How does a binder grip a surface where charged and greasy groups lie side by side? This site, on a bacterial protein of the dienelactone hydrolase family, includes a strand that mixes acidic and hydrophobic residues, a helix with an aspartate beside small nonpolar side chains, and a loop carrying proline and arginine. Covering the nonpolar parts is favorable, but stripping water from the charges next to them has a cost.

The target sequence is: MHSEDIEYFIEGVRYLGHLAVPDGTDARPAVLVCHEGPGLTGHPKARARRLADELGYLAFALDYYGDGVPPPIDEMPALLGALRDDPTTTRQRAFAGLDVLLAHPRADRGRVGVIGYCFGGTMALELGRAGAAVQAIVGFHSGLANPSPGDEVRITGKVLVCIGVDDPIIPPSQRATFEEEMNAAGVDWQMILYSGAGHSFTNKSMDGSRPGFVYHEPSDRRSWQAMVNLFDEVFG

The binder is a nanobody (VHH), which starts as: QVQLQESGGGLVQPGGSLRLSCAASGDVLSIFAMGWYRQSPGKQRELVATIIGGLITMHVYSVKGRFTISRENAKNAWYLQMNSLKPEDTGVYYCHALTFSNRNSWGQGTQVTVSS

Backbone model:
């Protein structure tokens, strides 16, 4: 496995993603990774490398803020809010990341997944709602709300969402609304609820200093395995 | 099928410039990404620069600020302008096209040698 940062430009604006390439020369399943609110930091990059190293997938972690620079902590809530309120921009940045991944000579366009952490999973769901040709969508502790509820939901792939029972930003009513949306659209979906897990349960840097935001090892391990099981099914 | 023909390679002194050209023929409307790769002696073929979907460009970090990819749709052609050339840029340069059906097309390669 080798990895590198990849500079890309969307209409002249600079982004800096992270590519992880498995050993060998053959075409591989390709997985897009969408980072959490703090930006494309060590955690999402390590997850992309883990996909390549443990599973043999070509992985690309996009940069939805731009310029490869994590936002200042005091600016992050406004930047996330702007993206949440602008599904057109959110989708544009997700599709750009997908295009970069699929332009790689080893990418197999027939075996494509997208995963995301926190808002990154919300972005992954938006990519699917927009009709992207992806076979699997996995969200880890991600907001589920559809910002465009009147629009046709065009998901053709399988959906897995992994949610902590104690997540303060994803209440049971949001889970119920998501179930209604997925069923109405005929989507093949799963939701797994992890007792004892809050928000960002996959991120080892979360120490609980912010209530409800803490790493939870059992849920991290189990949700990763759930993703692996789904990918094994859809990539064949 | 997409067929690719490169031109523009050669011998140049460090600090010099070259412009590579790639002409595409055949099923040119099927092209999703168009670009340039290079292979240095004893190394694997690596990305240099690419245009994806007409809107997104990429380069390897080592050519940042020195190489520019461009396209000319009327001629089904794309170009690599290489400035401030270094001995490390020496290698065989291949134009590359990737189709929407996941097929790779490669040119024959053109030698670029940067030597004093």
């Amino acid at each position: 496995m080798h990895s590198e940062d990849i500079e890309y430009f969307i209409e002249g604006v600079r982004y800096l993603g992270h590519l992880a390439v498995p050993d060998g020369t053959d075409a591989r399943p390709a997985v897009l990774v969408c980072h959490e609110g703090p930006g494309l930091t060590g955690h999402p990059k390590a997850r992309a490398r883990r996909l390549a190293d443990e599973l043999g997938y070509l992985a690309f972690a996009l940069d939805y803020y731009g310029d490869g620079v994590p936002p200042p902590i005091d600016e992050m809530p406004a930047l996330l809010g702007a993206l949440r309120d602008d599904p057109t921009t959110t989708r544009q940045r997700a599709f750009a990341g997908l295009d970069v991944l699929l332009a790689h000579p080893r990418a197999d366009r027939g075996r494509v997944g997208v995963i995301g952490y926190c808002f990154g999973g919300t972005m992954a769901l938006e990519l699917g709602r927009a009709g992207a040709a992806v076979q699997a969508i996995v969200g880890f502790h991600s907001g589920l709300a559809n910002p465009s509820p009147g629009d046709e939901v065009r998901i053709t792939g399988k959906v897995l969402v992994c949610i902590g029972v104690d997540d303060p930003i994803i209440p049971p009513s949001q889970r119920a609304t998501f179930e209604e949306e997925m069923n109405a659209a005929g989507v093949d979906w799963q939701m797994i609820l992890y007792s004892g897990a809050g928000h960002s349960f996959t991120n080892k840097s979360m120490d609980g200093s912010r209530p409800g935001f803490v790493y939870h090892e059992p849920s991290d391990r189990r949700s990763w395995q759930a993703m692996v099981n789904l990918f094994d099914e859809v990539f064949g | 099928q997409v067929q690719l023909q490169e031109s523009g390679g050669g011998l140049v002194q460090p600090g010099g410039s070259l412009r590579l050209s790639c002409a595409a023929s055949g099923d040119v409307l099927s092209i999703f990404a168009m670009g340039w790769y290079r292979q240095s002696p004893g190394k694997q073929r690596e990305l240099v620069a690419t245009i994806i979907g007409g809107l997104i460009t990429m380069h390897v970090y080592s050519v940042k600020g020195r190489f520019t990819i461009s396209r000319e749709n009327a001629k089904n052609a794309w170009y690599l302008q290489m400035n401030s050339l270094k001995p490390e840029d020496t290698g065989v340069y291949y134009c590359h096209a990737l189709t929407f059906s996941n097929r790779n097309s490669w040119g024959q390669g053109t030698q670029v040698t940067v030597s004093s």

Residues are numbered sequentially along each chain, without an antibody numbering scheme. All structures and binding changes here are computed by a model, and none is measured.

In the starting complex, the nanobody's CDR2 meets the target's strand at I6 to F9 and its helix at A96 to A103, while CDR3 reaches target A103, P105 and R109. Each step mutates the working design, the best one so far, and is compared with it.

With I52->L, the nanobody's predicted affinity for the target falls. Binder I52, in CDR2, rests against D99, V100 and A103 on the target helix, whereas the leucine variant cannot be placed reliably. The two side chains are the same size but branch at different points, which suggests that shape matters here. Isoleucine stays.

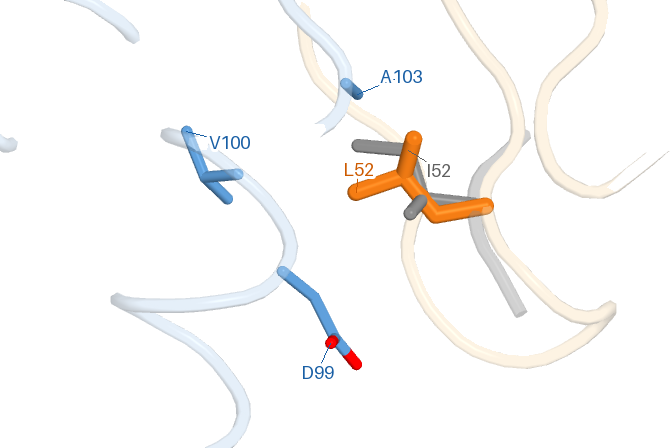
I52->L beside target D99, V100 and A103, with the old side chain in gray, the new one in orange and target residues in blue. The close-ups each come from a single predicted structure, whose polar contacts are dashed; some don't hold up in repeat predictions, and the text doesn't count them.

Variant I52->V behaves in the model as a binder roughly equivalent to the working design. Valine keeps the contacts with target D99 and A103 but no longer reaches V100. It branches close to the backbone, as isoleucine does, and that may preserve enough of the fit. With no clear gain, it is not adopted.

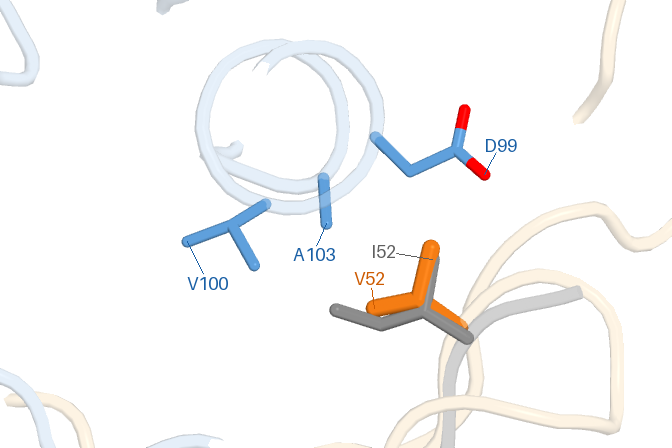
I52->V with target helix residues D99, V100 and A103.

With M58->Y, the binder is predicted to hold the target less firmly. The CDR2 methionine lies against target I6 and Y8 on the strand and V100 on the helix. The model finds no convincing arrangement with tyrosine, perhaps because a broad, rigid ring cannot settle where a flexible chain does.

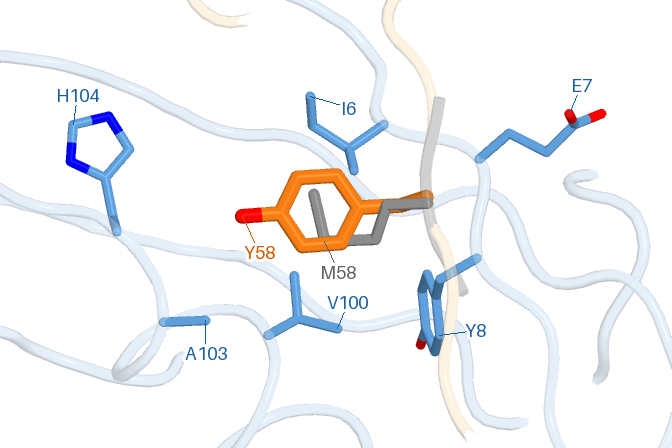
M58->Y among target residues including I6, Y8 and V100.

With A33->K, the computed affinity drops. This CDR1 alanine only grazes target A103, and the lysine variant's position on the target is uncertain. A long, charged side chain is plausibly hard to accommodate next to that small nonpolar residue.

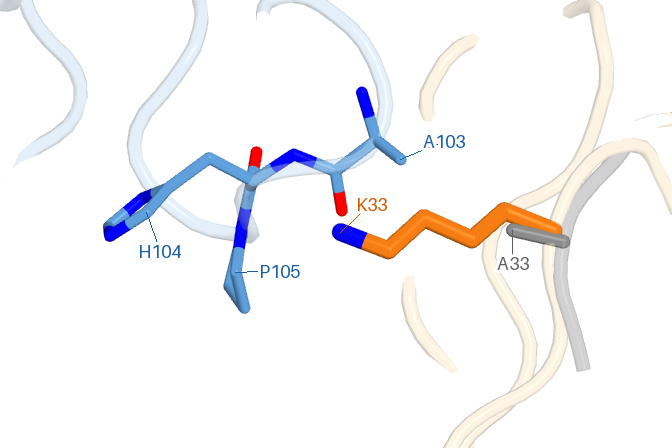
A33->K laid onto the earlier design's pose, near target A103, H104 and P105.

Variant N102->D is predicted to bind about as well as the working design. The CDR3 asparagine leans on target R109. Aspartate keeps that contact and adds a salt bridge to the arginine and a hydrogen bond to its backbone, but it also comes close to the negative charge of target D108. Repulsion and the cost of shedding water may cancel the gains, and N102 stays.

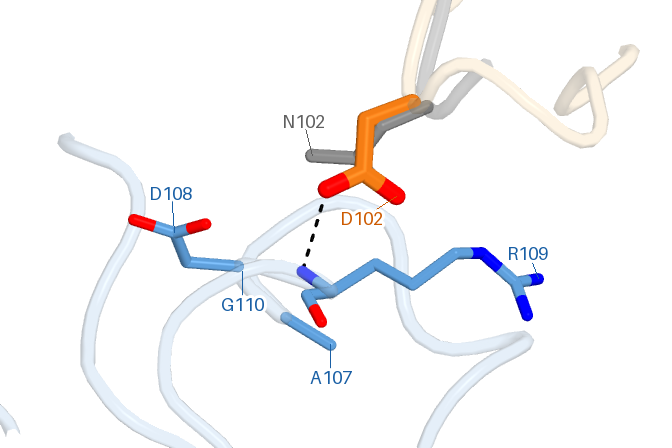
N102->D beside target A107, D108, R109 and G110.

With I52->F, the modelled hold on the target loosens. Isoleucine's fit against target D99, V100 and A103 gives way to a complex the model cannot settle on. Alongside leucine and valine, this result suggests that the helix surface suits a compact side chain branched near the backbone. The working design is still the starting sequence.

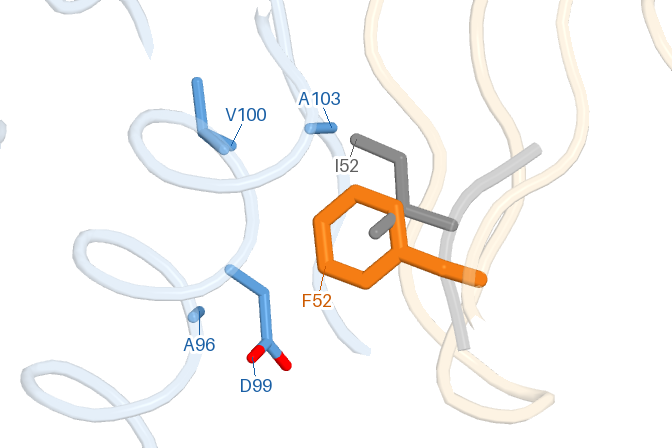
I52->F with target A96, D99, V100 and A103.

With T57->K, the predicted affinity rises sharply. Both the old and the new residue make a backbone-to-backbone hydrogen bond with target F9, so the visible changes lie elsewhere. In the binder's framework, L47 now meets target I6, V60 meets target E4, and Y61 pairs its backbone with that of target D5. Meanwhile binder F32 leaves target D99 and L102, and binder I56 leaves target Y8.

The nanobody seems to trade some contact with the helix for a longer seam along the strand, though the contacts do not show how lysine brings this about. K57 enters the working design.

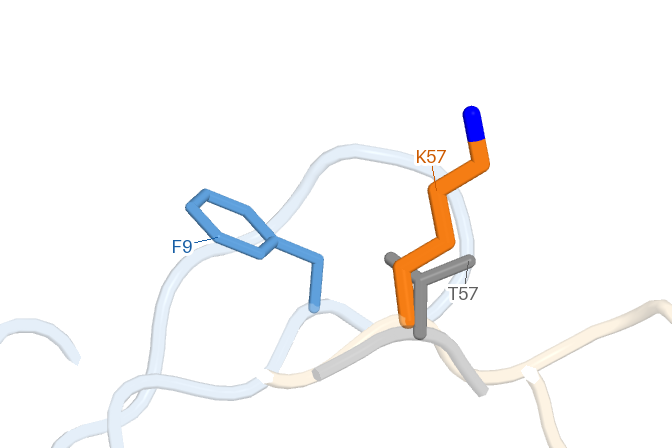
T57->K next to target F9.

Variant L98->F behaves as a badly compromised binder in the model. The CDR3 leucine sits against target A103, near the end of the helix, and with phenylalanine no dependable binding arrangement emerges. The ring may be too bulky or too flat to take leucine's place.

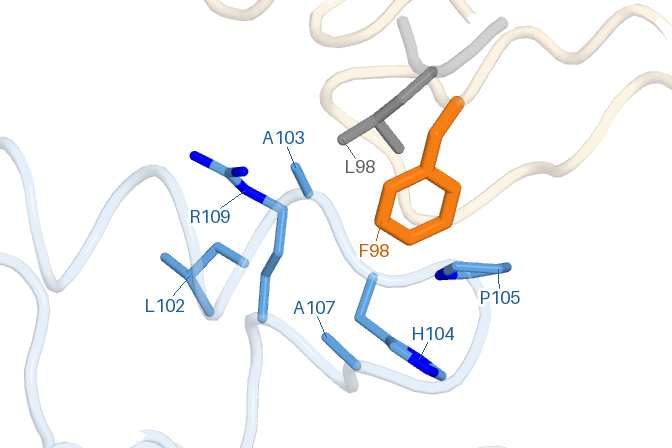
L98->F among target residues including L102, A103, P105 and R109.

With M58->A, the binder is expected to hold the target more firmly. Alanine keeps the contact with target Y8 and gives up I6 and V100. Elsewhere, binder I56 gains contact with target D99, and binder N102 loses a hydrogen bond to target R109. Since tyrosine did worse here, one reading is that a small side chain lets CDR2 lie more comfortably along the strand. A58 is carried forward with K57.

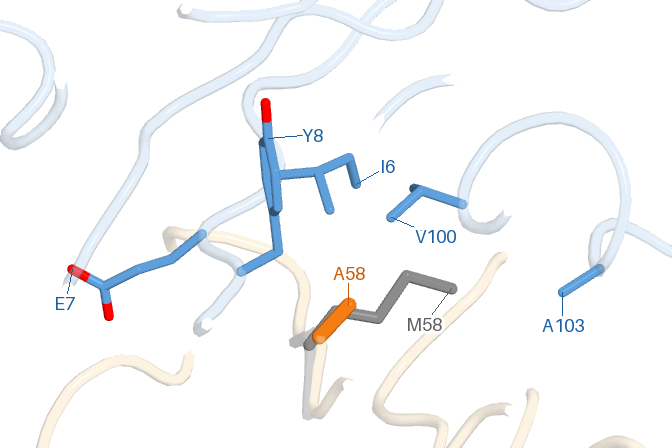
M58->A with target I6, E7, Y8, V100 and A103.

With N104->Q, the computed affinity declines. Either amide at this CDR3 position lies against target P105 and hydrogen bonds to its backbone, so the contacts do not explain the loss. Glutamine's extra methylene might make the same bond more costly to hold in place.

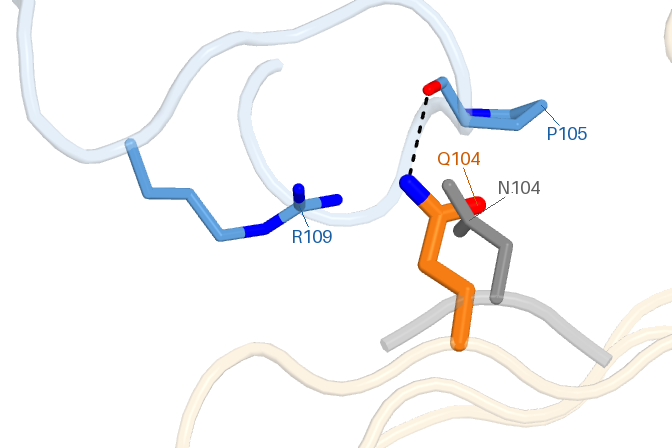
N104->Q near target P105 and R109.

Variant L98->F, now made alongside K57 and A58, is predicted to be a far weaker binder. Here leucine touches both target A103 and R109. Phenylalanine keeps only R109, and binder H59 also loses its contact with target F9. A large loss in both backgrounds points to a poor fit of the ring itself, so leucine remains.

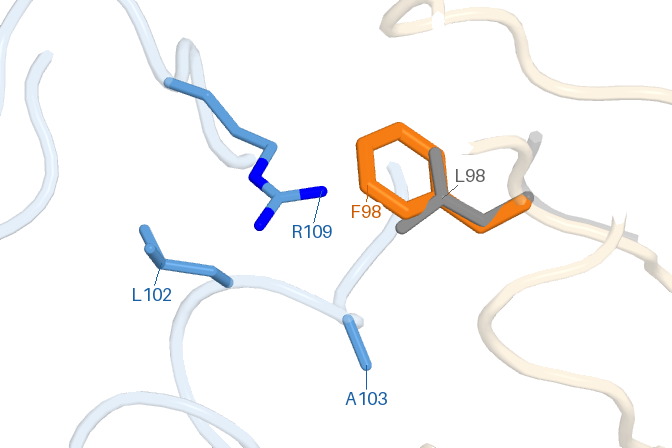
L98->F beside target L102, A103 and R109.

With F100->R, the modelled hold on the target tightens. Neither residue at this CDR3 position makes a lasting contact with the target, so the interface offers no direct explanation. Arginine may suit a position facing water better, or feel a distant attraction to the target's acidic residues, but both ideas are conjecture. R100 joins K57 and A58 in the working design.

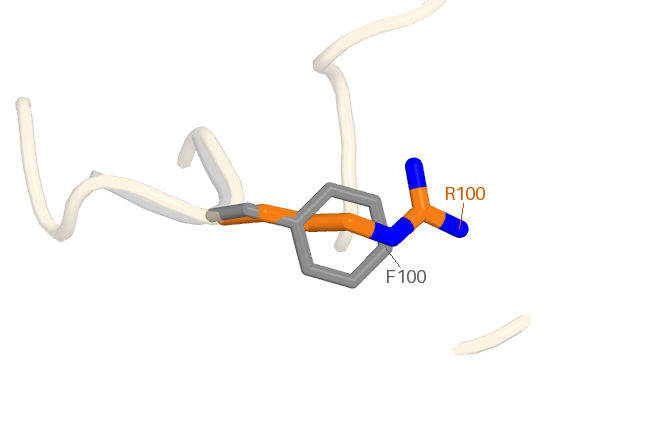
F100->R, with no target residue near enough to be drawn.

With I52->S, the predicted affinity falls steeply. Serine only brushes target D99, V100 and A103, where isoleucine sits snugly, and binder V60 loses contact with target I6. A small polar side chain probably leaves the nonpolar patch on the helix poorly covered, a job that valine could still do.

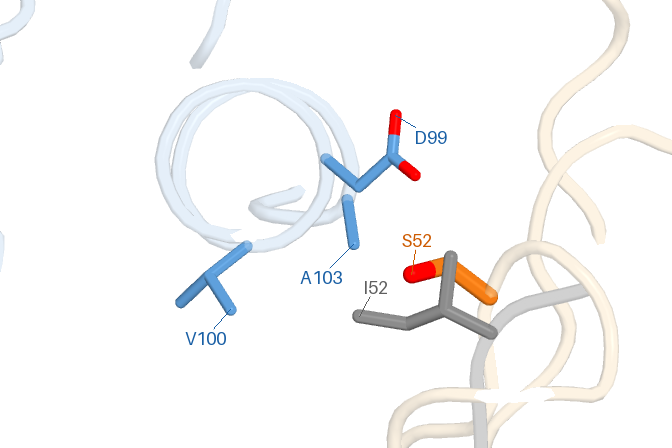
I52->S facing target D99, V100 and A103.

Variant H59->Q is computed to be about on a par with the working design. Glutamine preserves this CDR2 residue's backbone pairing with target E7 and its further hydrogen bond to E7, but loses the ring's close fit against E7 and F9. The hydrogen bonds therefore seem to matter more than the ring. Histidine is retained.

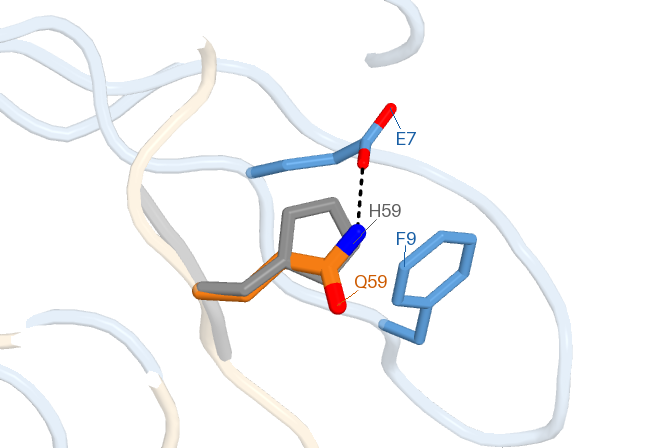
H59->Q alongside target E7 and F9.

With H96->L, the binder is predicted to hold the target much less firmly. Histidine, at the base of CDR3, rests on target P105, and so does leucine, which leaves the large loss unexplained by the contacts. Flat aromatic rings often stack well against proline, and a branched aliphatic chain may be a poor substitute.

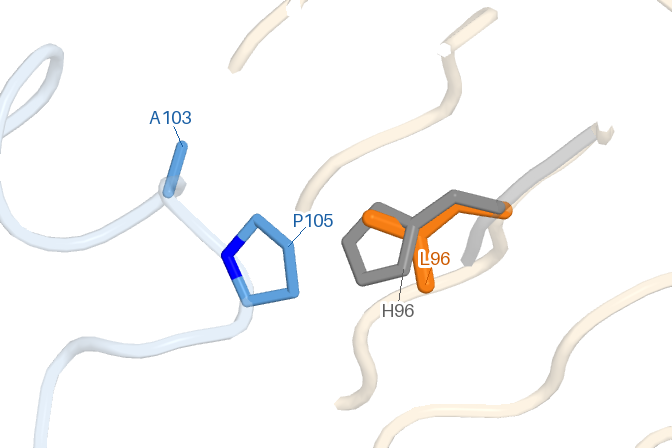
H96->L near target A103 and P105.

With A33->G, the expected affinity goes down. Alanine's light touch on target A103 disappears with its methyl group, and glycine may also make CDR1 more flexible. As lysine did worse too, this position appears to suit a side chain that is small but present.

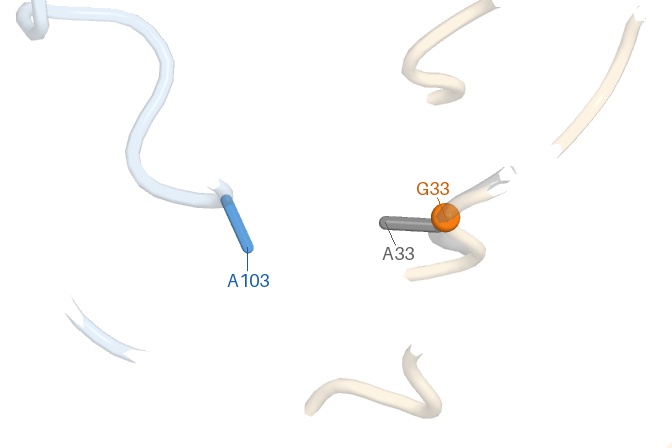
A33->G beside target A103.

The best design overall carries T57->K/M58->A/F100->R and is predicted to bind far better than the starting nanobody, with a confidently modelled interface.

Its sequence is: QVQLQESGGGLVQPGGSLRLSCAASGDVLSIFAMGWYRQSPGKQRELVATIIGGLIKAHVYSVKGRFTISRENAKNAWYLQMNSLKPEDTGVYYCHALTRSNRNSWGQGTQVTVSS

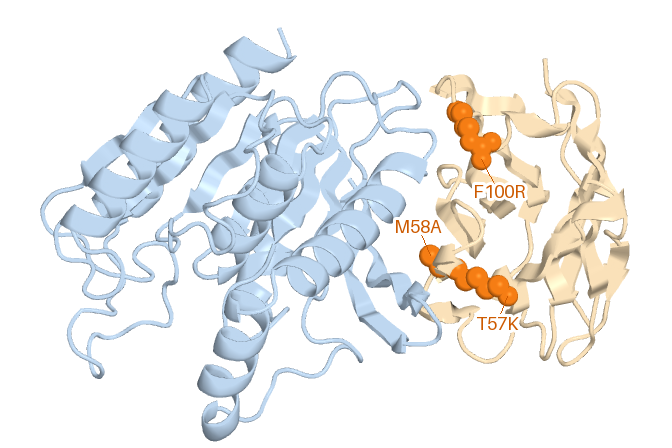
The whole final complex, with the target in pale blue, the binder in pale orange and the side chains that differ from the start as orange spheres.

For this target, the predictions favor a binder that runs along the strand, backbone to backbone. Binder K57, H59 and Y61 pair with target F9, E7 and D5, while binder L47 and V60 cover target I6 and binder K64 forms a salt bridge with target E7. Along this seam, lysine is strongly preferred to threonine at 57, and a small side chain suits 58. Position 59 accepts histidine or glutamine, both able to hydrogen bond to E7.

Against the helix, the predictions favor aliphatic side chains of a particular shape: isoleucine or valine at binder position 52, leucine at 98 and alanine at 33. Target P105 is surrounded by binder Y37, H96, N104 and W106, with histidine preferred to leucine at 96 and asparagine to glutamine at 104. Away from direct contact, arginine does better than phenylalanine at binder position 100.

The changes to avoid are aromatic rings at binder positions 52, 58 and 98, leucine or serine at 52, and lysine or glycine at 33. Extra contacts alone are a poor guide: a new salt bridge to target R109, close to the acidic D108, brings no clear predicted gain, while trimming binder residue 58 gives up contacts and improves predicted binding.